# Mutating a Minibinder Against a Cyanobacterial UspA Domain

The starting design was a 64-residue minibinder that presented a β-sheet and a helix to a UspA domain-containing protein from Cyanobacteriota.

Target sequence: MYTRILVALDRSPMSEQVFQQAIDVAKATNANIMLLHVLSPDEEGSPDISLMREEYYPGLSSEIAELHRQQWREFETQGIEMLRDRSEQATKAGVKAEFEQVFGTPSRVICDYARKWKADLIILGRRGHSGIKELFLGSVSNYVLHHAPASVLTIQSSGKDTQVSQKQQAEVLS

Starting binder: EEYSLEYKKMGDLTKVRLRYNGEPYIAMAQRDKDGDLYMYPFDEGVSDELYDELEDFVEDYLDQ

Co-folded model of the target and the binder:
Amino acid sequence: MYTRILVALDRSPMSEQVFQQAIDVAKATNANIMLLHVLSPDEEGSPDISLMREEYYPGLSSEIAELHRQQWREFETQGIEMLRDRSEQATKAGVKAEFEQVFGTPSRVICDYARKWKADLIILGRRGHSGIKELFLGSVSNYVLHHAPASVLTIQSSGKDTQVSQKQQAEVLS
Amino acid sequence: EEYSLEYKKMGDLTKVRLRYNGEPYIAMAQRDKDGDLYMYPFDEGVSDELYDELEDFVEDYLDQ
Repeated sequence: MYTRILVALDRSPMSEQVFQQAIDVAKATNANIMLLHVLSPDEEGSPDISLMREEYYPGLSSEIAELHRQQWREFETQGIEMLRDRSEQATKAGVKAEFEQVFGTPSRVICDYARKWKADLIILGRRGHSGIKELFLGSVSNYVLHHAPASVLTIQSSGKDTQVSQKQQAEVLS
Repeated sequence: EEYSLEYKKMGDLTKVRLRYNGEPYIAMAQRDKDGDLYMYPFDEGVSDELYDELEDFVEDYLDQ
């Protein structure tokens, strides 16, 4: 029976499904959860990665460099707010939860943090492109499945990923 | 297997330039609250073995 569940989350819509299923598993097993957000330039909504890759030229204004650092700090803050909100939801559902934000390469951070925190289960989502390639295993989940020090549960969409809004009519079939 | 390393602090993140077998790599690194180092290489197609070697060298160097 699982007792320490690491839940890998980002700010994507898929993370809501990952979180909800992690809560269900934690309740069924009476486990504690760790909500982990890996802060990464790859994440949707991250500041312009090209500015992180390229060194600022000496001729570029310090204002541009500071603006980029401010965007990065805002991105960090938004992630922390997500984690805090989901931790509160877990508590209301009767699940003991912690949260942490760690910078790095998601696949590597997840495995290393699971080892450090002594997770016995890792729950993460399957990263796919919109709707069409839902069956592909993302590079993050693939790496975690092969290298994790714990059991791994990958959350797949029900095949209804295009149901982003319930106001989208049943024009589904075309 | 040839390595060289240069680094620059950028606020809370550390940007690192590496050369491995003559090829340049750029990464960002940061320590978490427990002092553990985590790295993000900007180069695509970095193999698992290369990643491990780069991370080890970055950590050893920055600990000095």

The binder's fourth strand ran along the target, with M39 making backbone hydrogen bonds to target T105, flanked by the aromatic side chains of Y38 and Y40. Binder L13, M28 and Q30 gathered around target F103. Binder D32, D34 and D36 formed salt bridges with target K116, while D48 and D52 on the binder's helix paired with target R108.

All structures and binding effects were computed, not measured. Each round mutated the best design so far, called the reference.

## Round 1

Predicted affinity after I26->D + Y51->E + D52->E stood below that of the reference. Binder D26 gained a salt bridge to target R53, and E51 gained one to target R108. However, the tyrosine's hydrogen bond to target T105 disappeared, as did the bridges from binder positions 48 and 52 to R108. The new ion pairs apparently did not repay the loss.

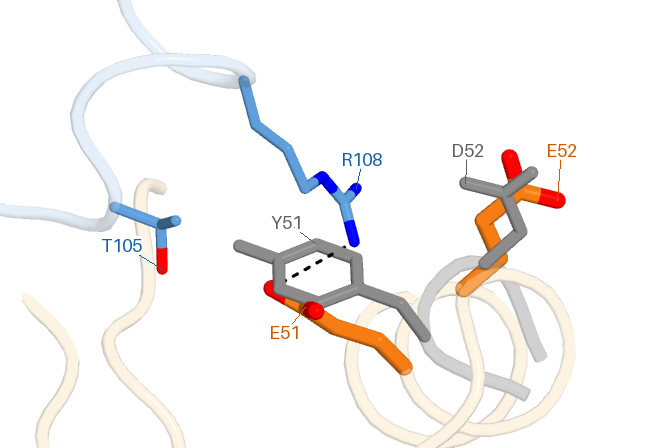
Y51->E and D52->E near target T105 and R108, with old side chains in gray, new ones in orange and target residues in blue. Here and below, any dashes link polar atoms that lie close in one sampled model; only those that persist from model to model count as bonds in the text.

## Round 2

For predicted binding, K8->I + I26->K was beneficial. Position 8, on the binder's first strand, gave up a salt bridge to target E55 and instead grazed target Y56, Y57 and P58, a ring-rich patch that may suit a nonpolar residue. Binder K26 only brushed target R53, as the isoleucine had. These faint contacts did not explain the gain. The variant became the reference.

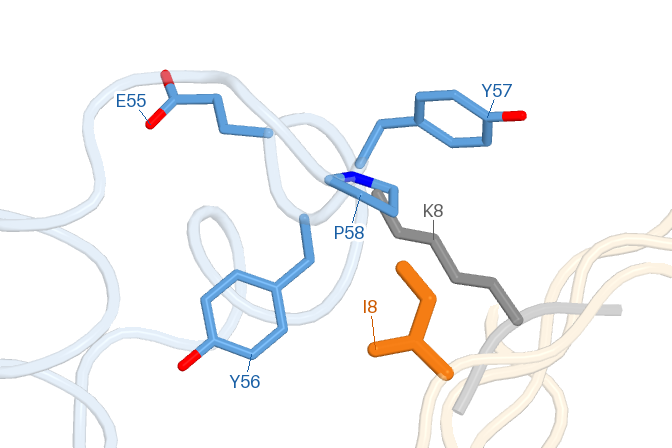
K8->I beside target E55, Y56, Y57 and P58.

## Round 3

When R17->K + D34->E + D48->S was introduced, predicted binding declined. Binder residue 17 stayed peripheral, and E34 kept the bridge to target K116. Binder S48 could hydrogen-bond to target R108 but had no charge to pair with it, and binder Y51 lost its hydrogen bond to target T105. The weakened helix contacts were the likeliest cause.

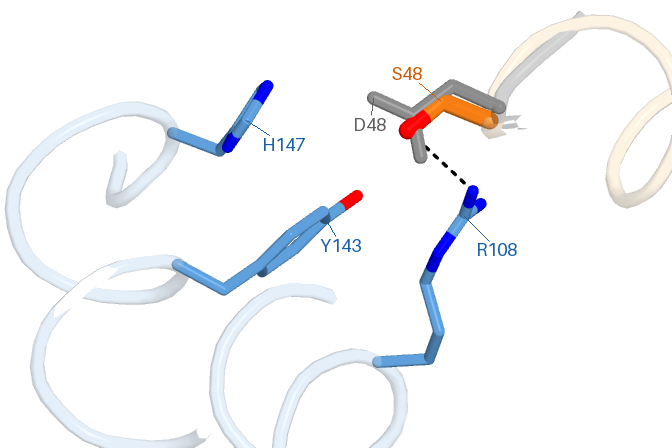
D48->S with target R108, Y143 and H147.

## Round 4

Modelled binding after I8->M + L13->F + K26->G was weaker. Binder F13 lay against target W72 and F103 just as the leucine had, so the larger ring found no new partner. Binder M8 and G26 lost even the light contacts of their predecessors.

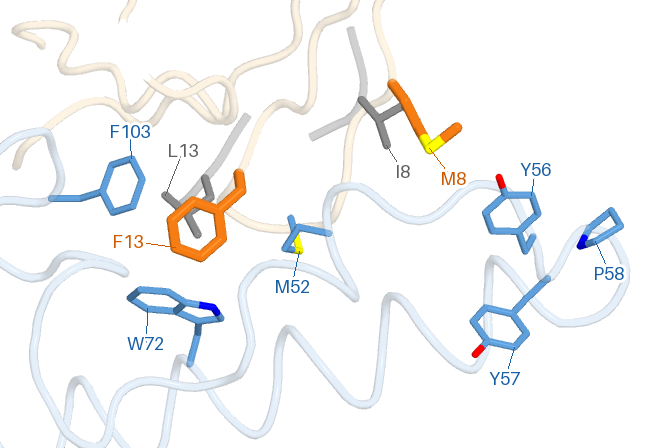
L13->F and I8->M with target M52, Y56, Y57, P58, W72 and F103.

## Round 5

With K33->A + M39->Y + Y40->L, the binder was expected to grip far more loosely than the reference, and it could not be placed reliably. Binder K33 had touched target E100, and M39 had bonded to target T105. Binder Y40 had spread across target P41, I49 and F103 through T105 while hydrogen-bonding to target D42. Leucine offers neither that broad face nor a hydroxyl, although any of the mutations could have contributed.

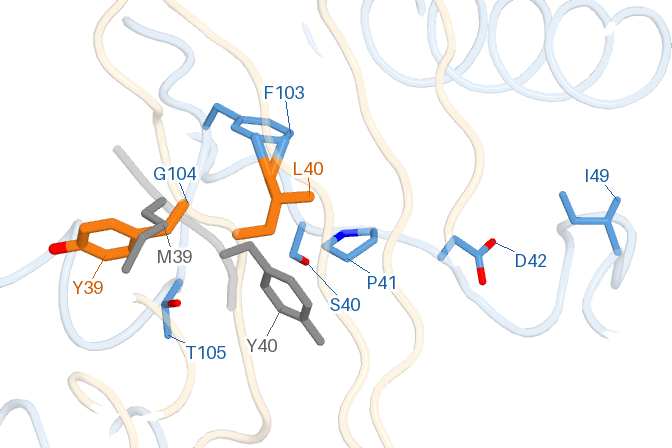
Y40->L and M39->Y near target P41, D42, I49, F103, G104 and T105.

## Round 6

Predicted affinity after R17->Y + M28->F fell far below that of the reference. Binder Y17 remained marginal. On the third strand, F28 added target I49 to the methionine's contacts with target M52 and F103, but binder F42 lost hold of I49 and M52. The rigid ring may have crowded out its neighbour.

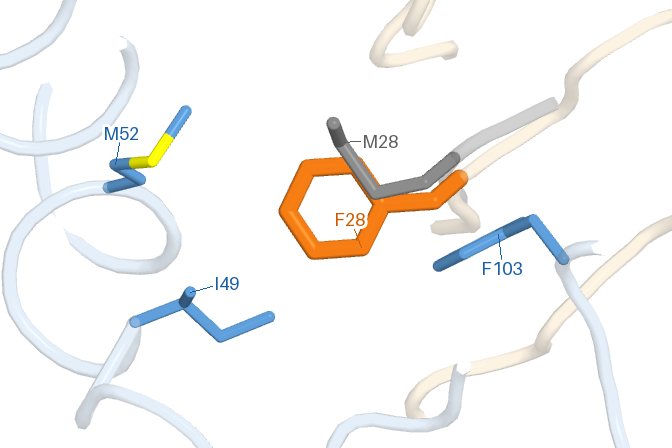
M28->F among target I49, M52 and F103.

## Round 7

E6->W + M39->S was predicted to be very harmful, and no dependable binding arrangement emerged. Binder E6 had made no lasting contact, whereas M39 had bonded to target T105 through its backbone. Serine has the same backbone atoms, so the methionine side chain may have helped to position the strand. The bulky tryptophan could also have interfered.

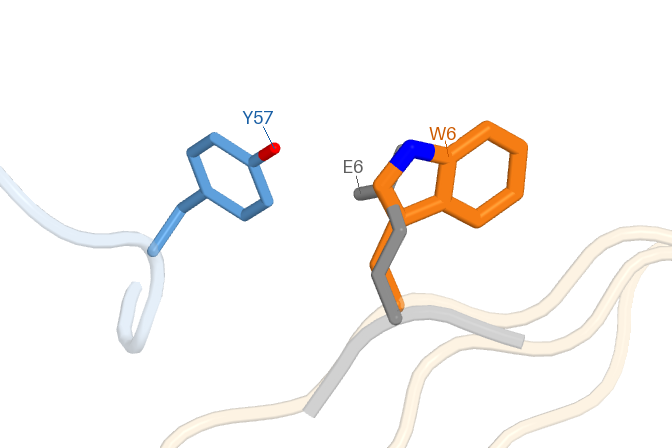
E6->W near target Y57, with the variant laid onto the earlier design's pose.

## Round 8

When M10->L + K15->Y + F42->L was introduced, predicted binding improved. Binder L10 reached target A65 and H68, where the methionine had found no stable partner. Binder Y15 exchanged the lysine's hydrogen bond to the backbone of target M52 for packing against M52 and H68, plus a hydrogen bond to H68. The smaller L42 released target I49 and M52 but bonded to target R53 through the backbone.

Extending the interface onto the target's helix probably helped, even though binder D12 now sat near the like-charged target E76. All three mutations were carried forward.

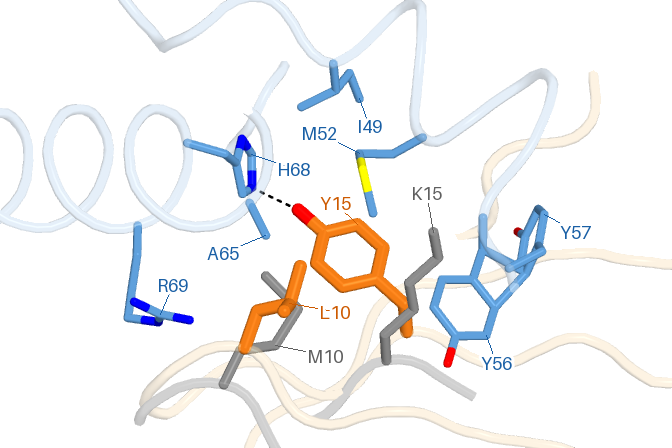
K15->Y and M10->L with target M52, Y57, A65, H68 and R69.

## Round 9

Computed binding after K26->H + D36->N + Y38->E was weaker. Binder H26 lost the lysine's hydrogen bonds to the backbone of target R53 and E54. Neutral N36 could not form a salt bridge with target K116, and the bridge from binder D32 went too. Binder E38 abandoned the tyrosine's nonpolar contacts with target V102 and V109 and brought negative charge near target D112. Each change was a plausible liability.

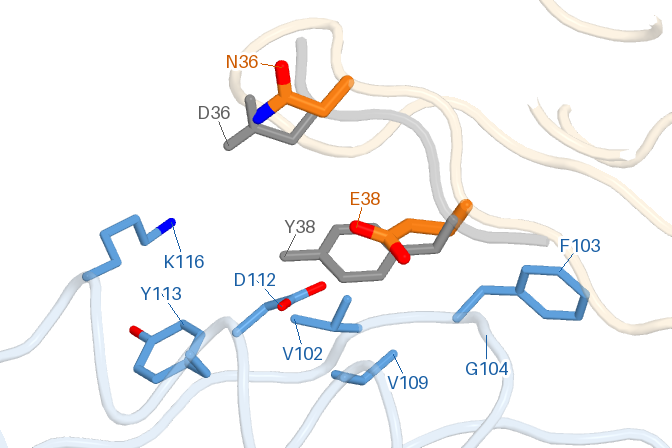
Y38->E and D36->N near target V102, F103, V109, D112 and K116.

## Round 10

Once Q30->A + D43->N was made, the predicted grip was much looser than the reference's. The binder shifted, its residue 30 left target F103, and its Y15 lost target H68. Binder loop residue 43 had no persistent target contact in either form, so any effect it had was presumably indirect. This round could not separate the two mutations.

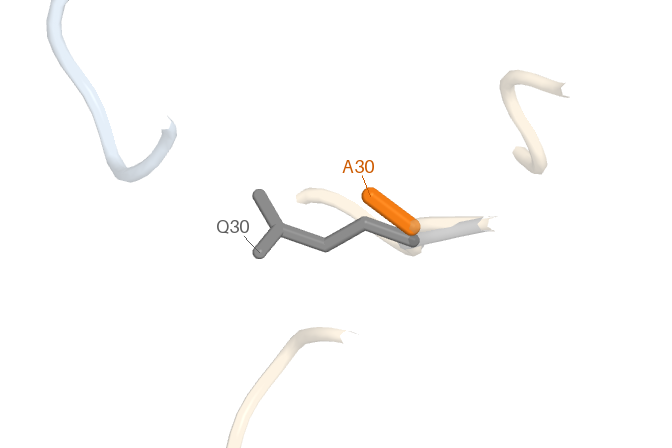
Q30->A, with the old binder laid onto the new pose and no target residue close enough to be drawn.

## Round 11

Predicted affinity after L42->Y + Y51->E stood far below that of the reference, and the binder's position became uncertain. Binder L42 had rested against target R53, where a bulkier, more polar tyrosine may have fitted poorly. As in round 1, glutamate at binder position 51 removed the side chain that had joined target T105 and R108.

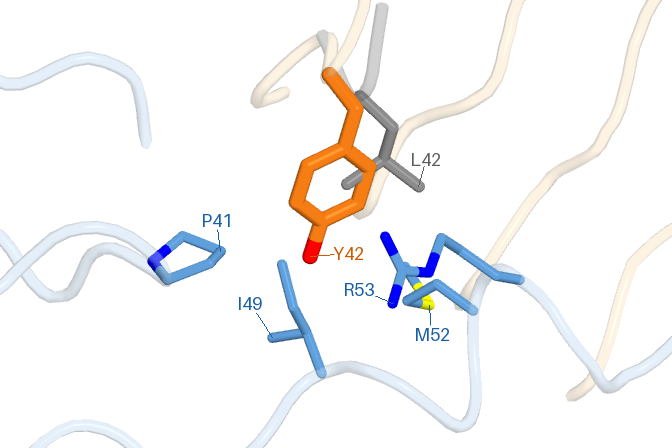
L42->Y near target P41, I49, M52 and R53.

## Round 12

For modelled binding, P41->E + L42->I was severely harmful. Binder E41 formed a salt bridge with target R108, and I42 preserved the leucine's contacts with target R53. Elsewhere, binder D48 lost its backbone hydrogen bond to R108, and binder R17 left target Y57. Proline restricts the backbone, so its removal may have loosened the end of the fourth strand.

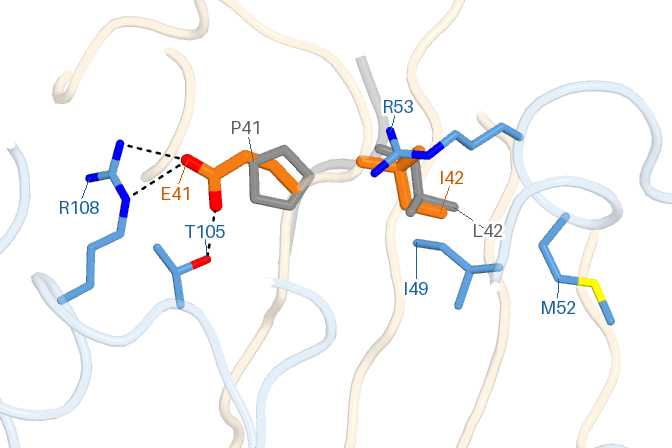
L42->I and P41->E with target I49, M52, R53, T105 and R108.

## Round 13

When Q30->R + K33->Y was introduced, predicted binding held about steady. Binder R30 stayed against target F103 and added a salt bridge to target E76, while Y33 still touched target E100 but lost the lysine's bridge to it. The gain and loss may have cancelled. The reference was retained.

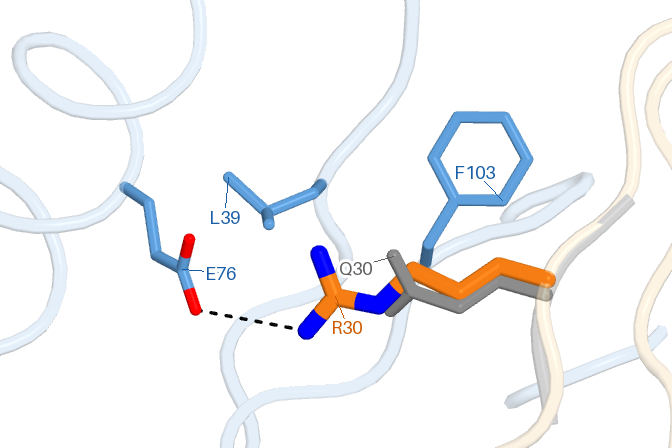
Q30->R with target L39, E76 and F103.

## Round 14

Predicted binding after I8->M + R17->E was weaker. Binder M8 touched target Y57 in place of Y56, and E17 lost the arginine's contact with Y57. Arginine's flat, cationic tip suits an aromatic ring better than a carboxylate does, which may account for part of the decline.

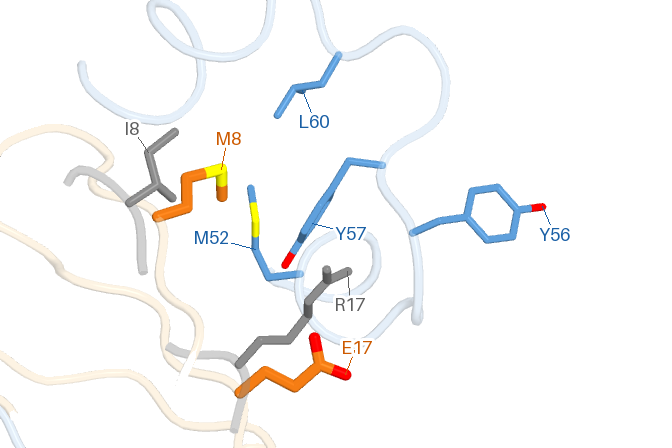
I8->M and R17->E near target M52, Y56, Y57 and L60.

## Round 15

With E23->K + Q30->A, the binder was expected to grip more tightly than the reference. Binder A30 maintained contact with target F103, and residue 23 stayed clear of the target. Reversing its charge may have acted at long range, but the contacts offered no explanation. Because Q30->A also appeared in round 10, the decline there probably involved D43->N or the surrounding sequence. This variant became the reference.

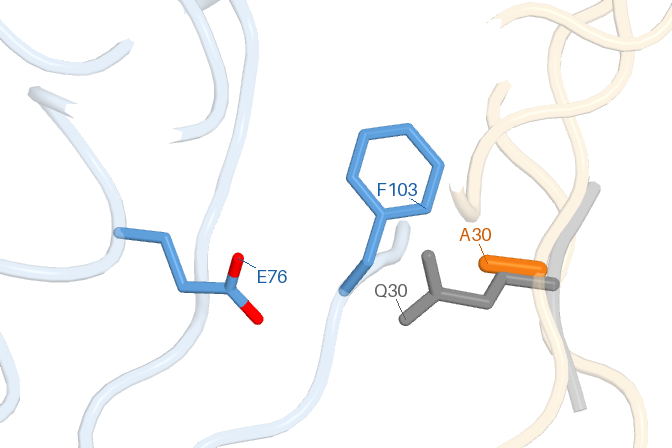
Q30->A beside target E76 and F103.

## Round 16

Predicted affinity after L10->A + L42->F stood below that of the reference. Binder L10 had nestled among target M52, L60, A65 and H68. Alanine kept only A65 of these and moved toward target E66 and R69. Binder F42 regained target I49 and M52, but binder M28 lost target P41 and binder Y40 lost target G104. Together with round 8, this suggested that leucine suited at least one of the two positions better.

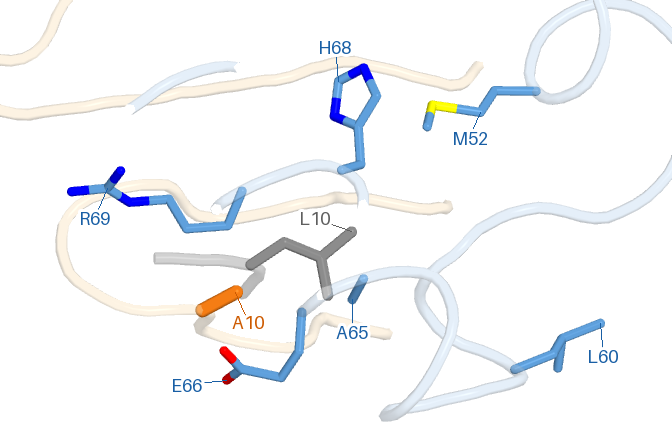
L10->A with target M52, L60, A65, E66, H68 and R69.

## Round 17

M28->Q + A30->L + D36->H was strongly detrimental to predicted binding and left no trustworthy model of the complex. Binder M28 had occupied a nonpolar hollow formed by target P41, I49, W72 and F103, a poor setting for a polar amide. Binder L30 added bulk beside F103, and H36 removed an acidic partner of target K116. Their separate effects remained unknown.

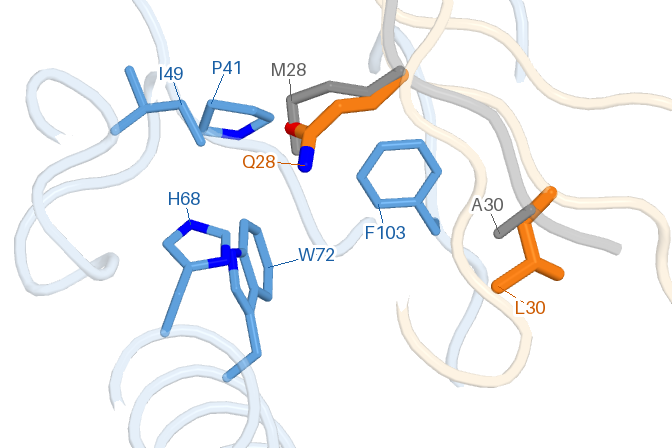
M28->Q and A30->L near target P41, I49, H68, W72 and F103.

## Round 18

When I8->E + D36->N + M39->A was introduced, predicted binding declined sharply. Binder E8 only skimmed target Y57, and N36 lost the salt bridge to target K116. Binder A39 no longer made the backbone hydrogen bonds to target T105, and neighbouring Y40 lost target G104, consistent with a less securely seated strand.

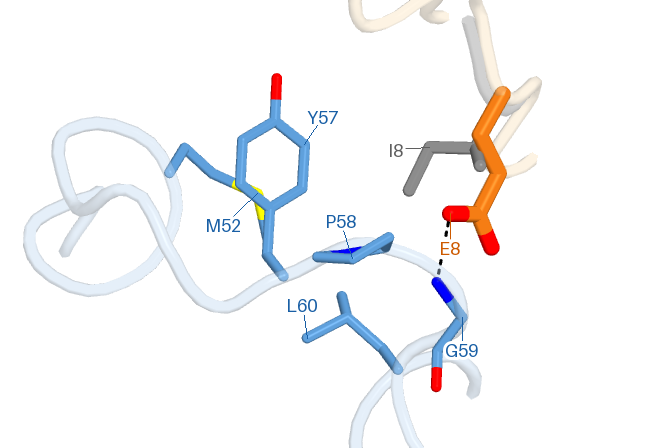
I8->E near target M52, Y57, P58, G59 and L60.

## The resulting design

The best design came from round 15 and carried K8->I + M10->L + K15->Y + E23->K + I26->K + Q30->A + F42->L. It was predicted to bind far better than the starting design, with a confidently modelled interface.

Final binder: EEYSLEYIKLGDLTYVRLRYNGKPYKAMAARDKDGDLYMYPLDEGVSDELYDELEDFVEDYLDQ

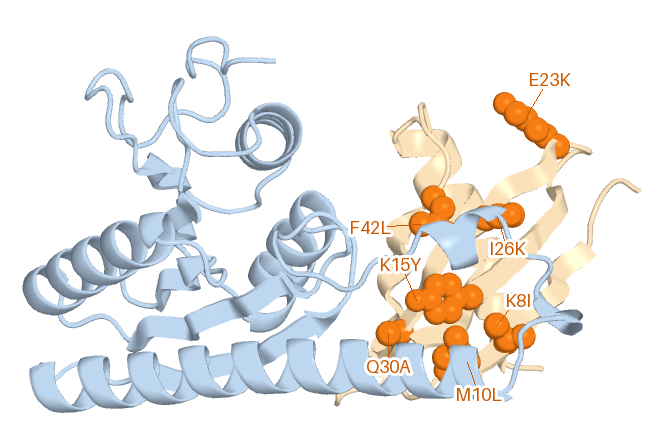
The final complex, with the target in pale blue, the binder in pale orange and side chains that differ from the start as orange spheres.

## What the target wants from a binder

The predictions favored a strand bonded to target T105, with methionine at binder position 39 and tyrosines at 38 and 40. Around target W72 and F103, they favored binder L13 and a flexible, nonpolar M28, while position 30 accommodated alanine, glutamine or arginine. The preferred designs also covered target M52, Y57 and H68 using binder I8, L10, Y15 and R17, and met target R53 with binder K26 and L42.

The target's basic residues were best served by aspartates, at binder positions 32, 34 and 36 for K116 and at 48 and 52 for R108, with binder Y51 spanning target T105 and R108.

The predictions argued against replacing binder M39 or P41, making position 28 aromatic or polar, neutralizing D36 or D48, and trading Y38 or Y51 for glutamate. New salt bridges did not ensure better predicted binding when established contacts were lost. Since every round combined mutations, these preferences remained inferences about individual residues.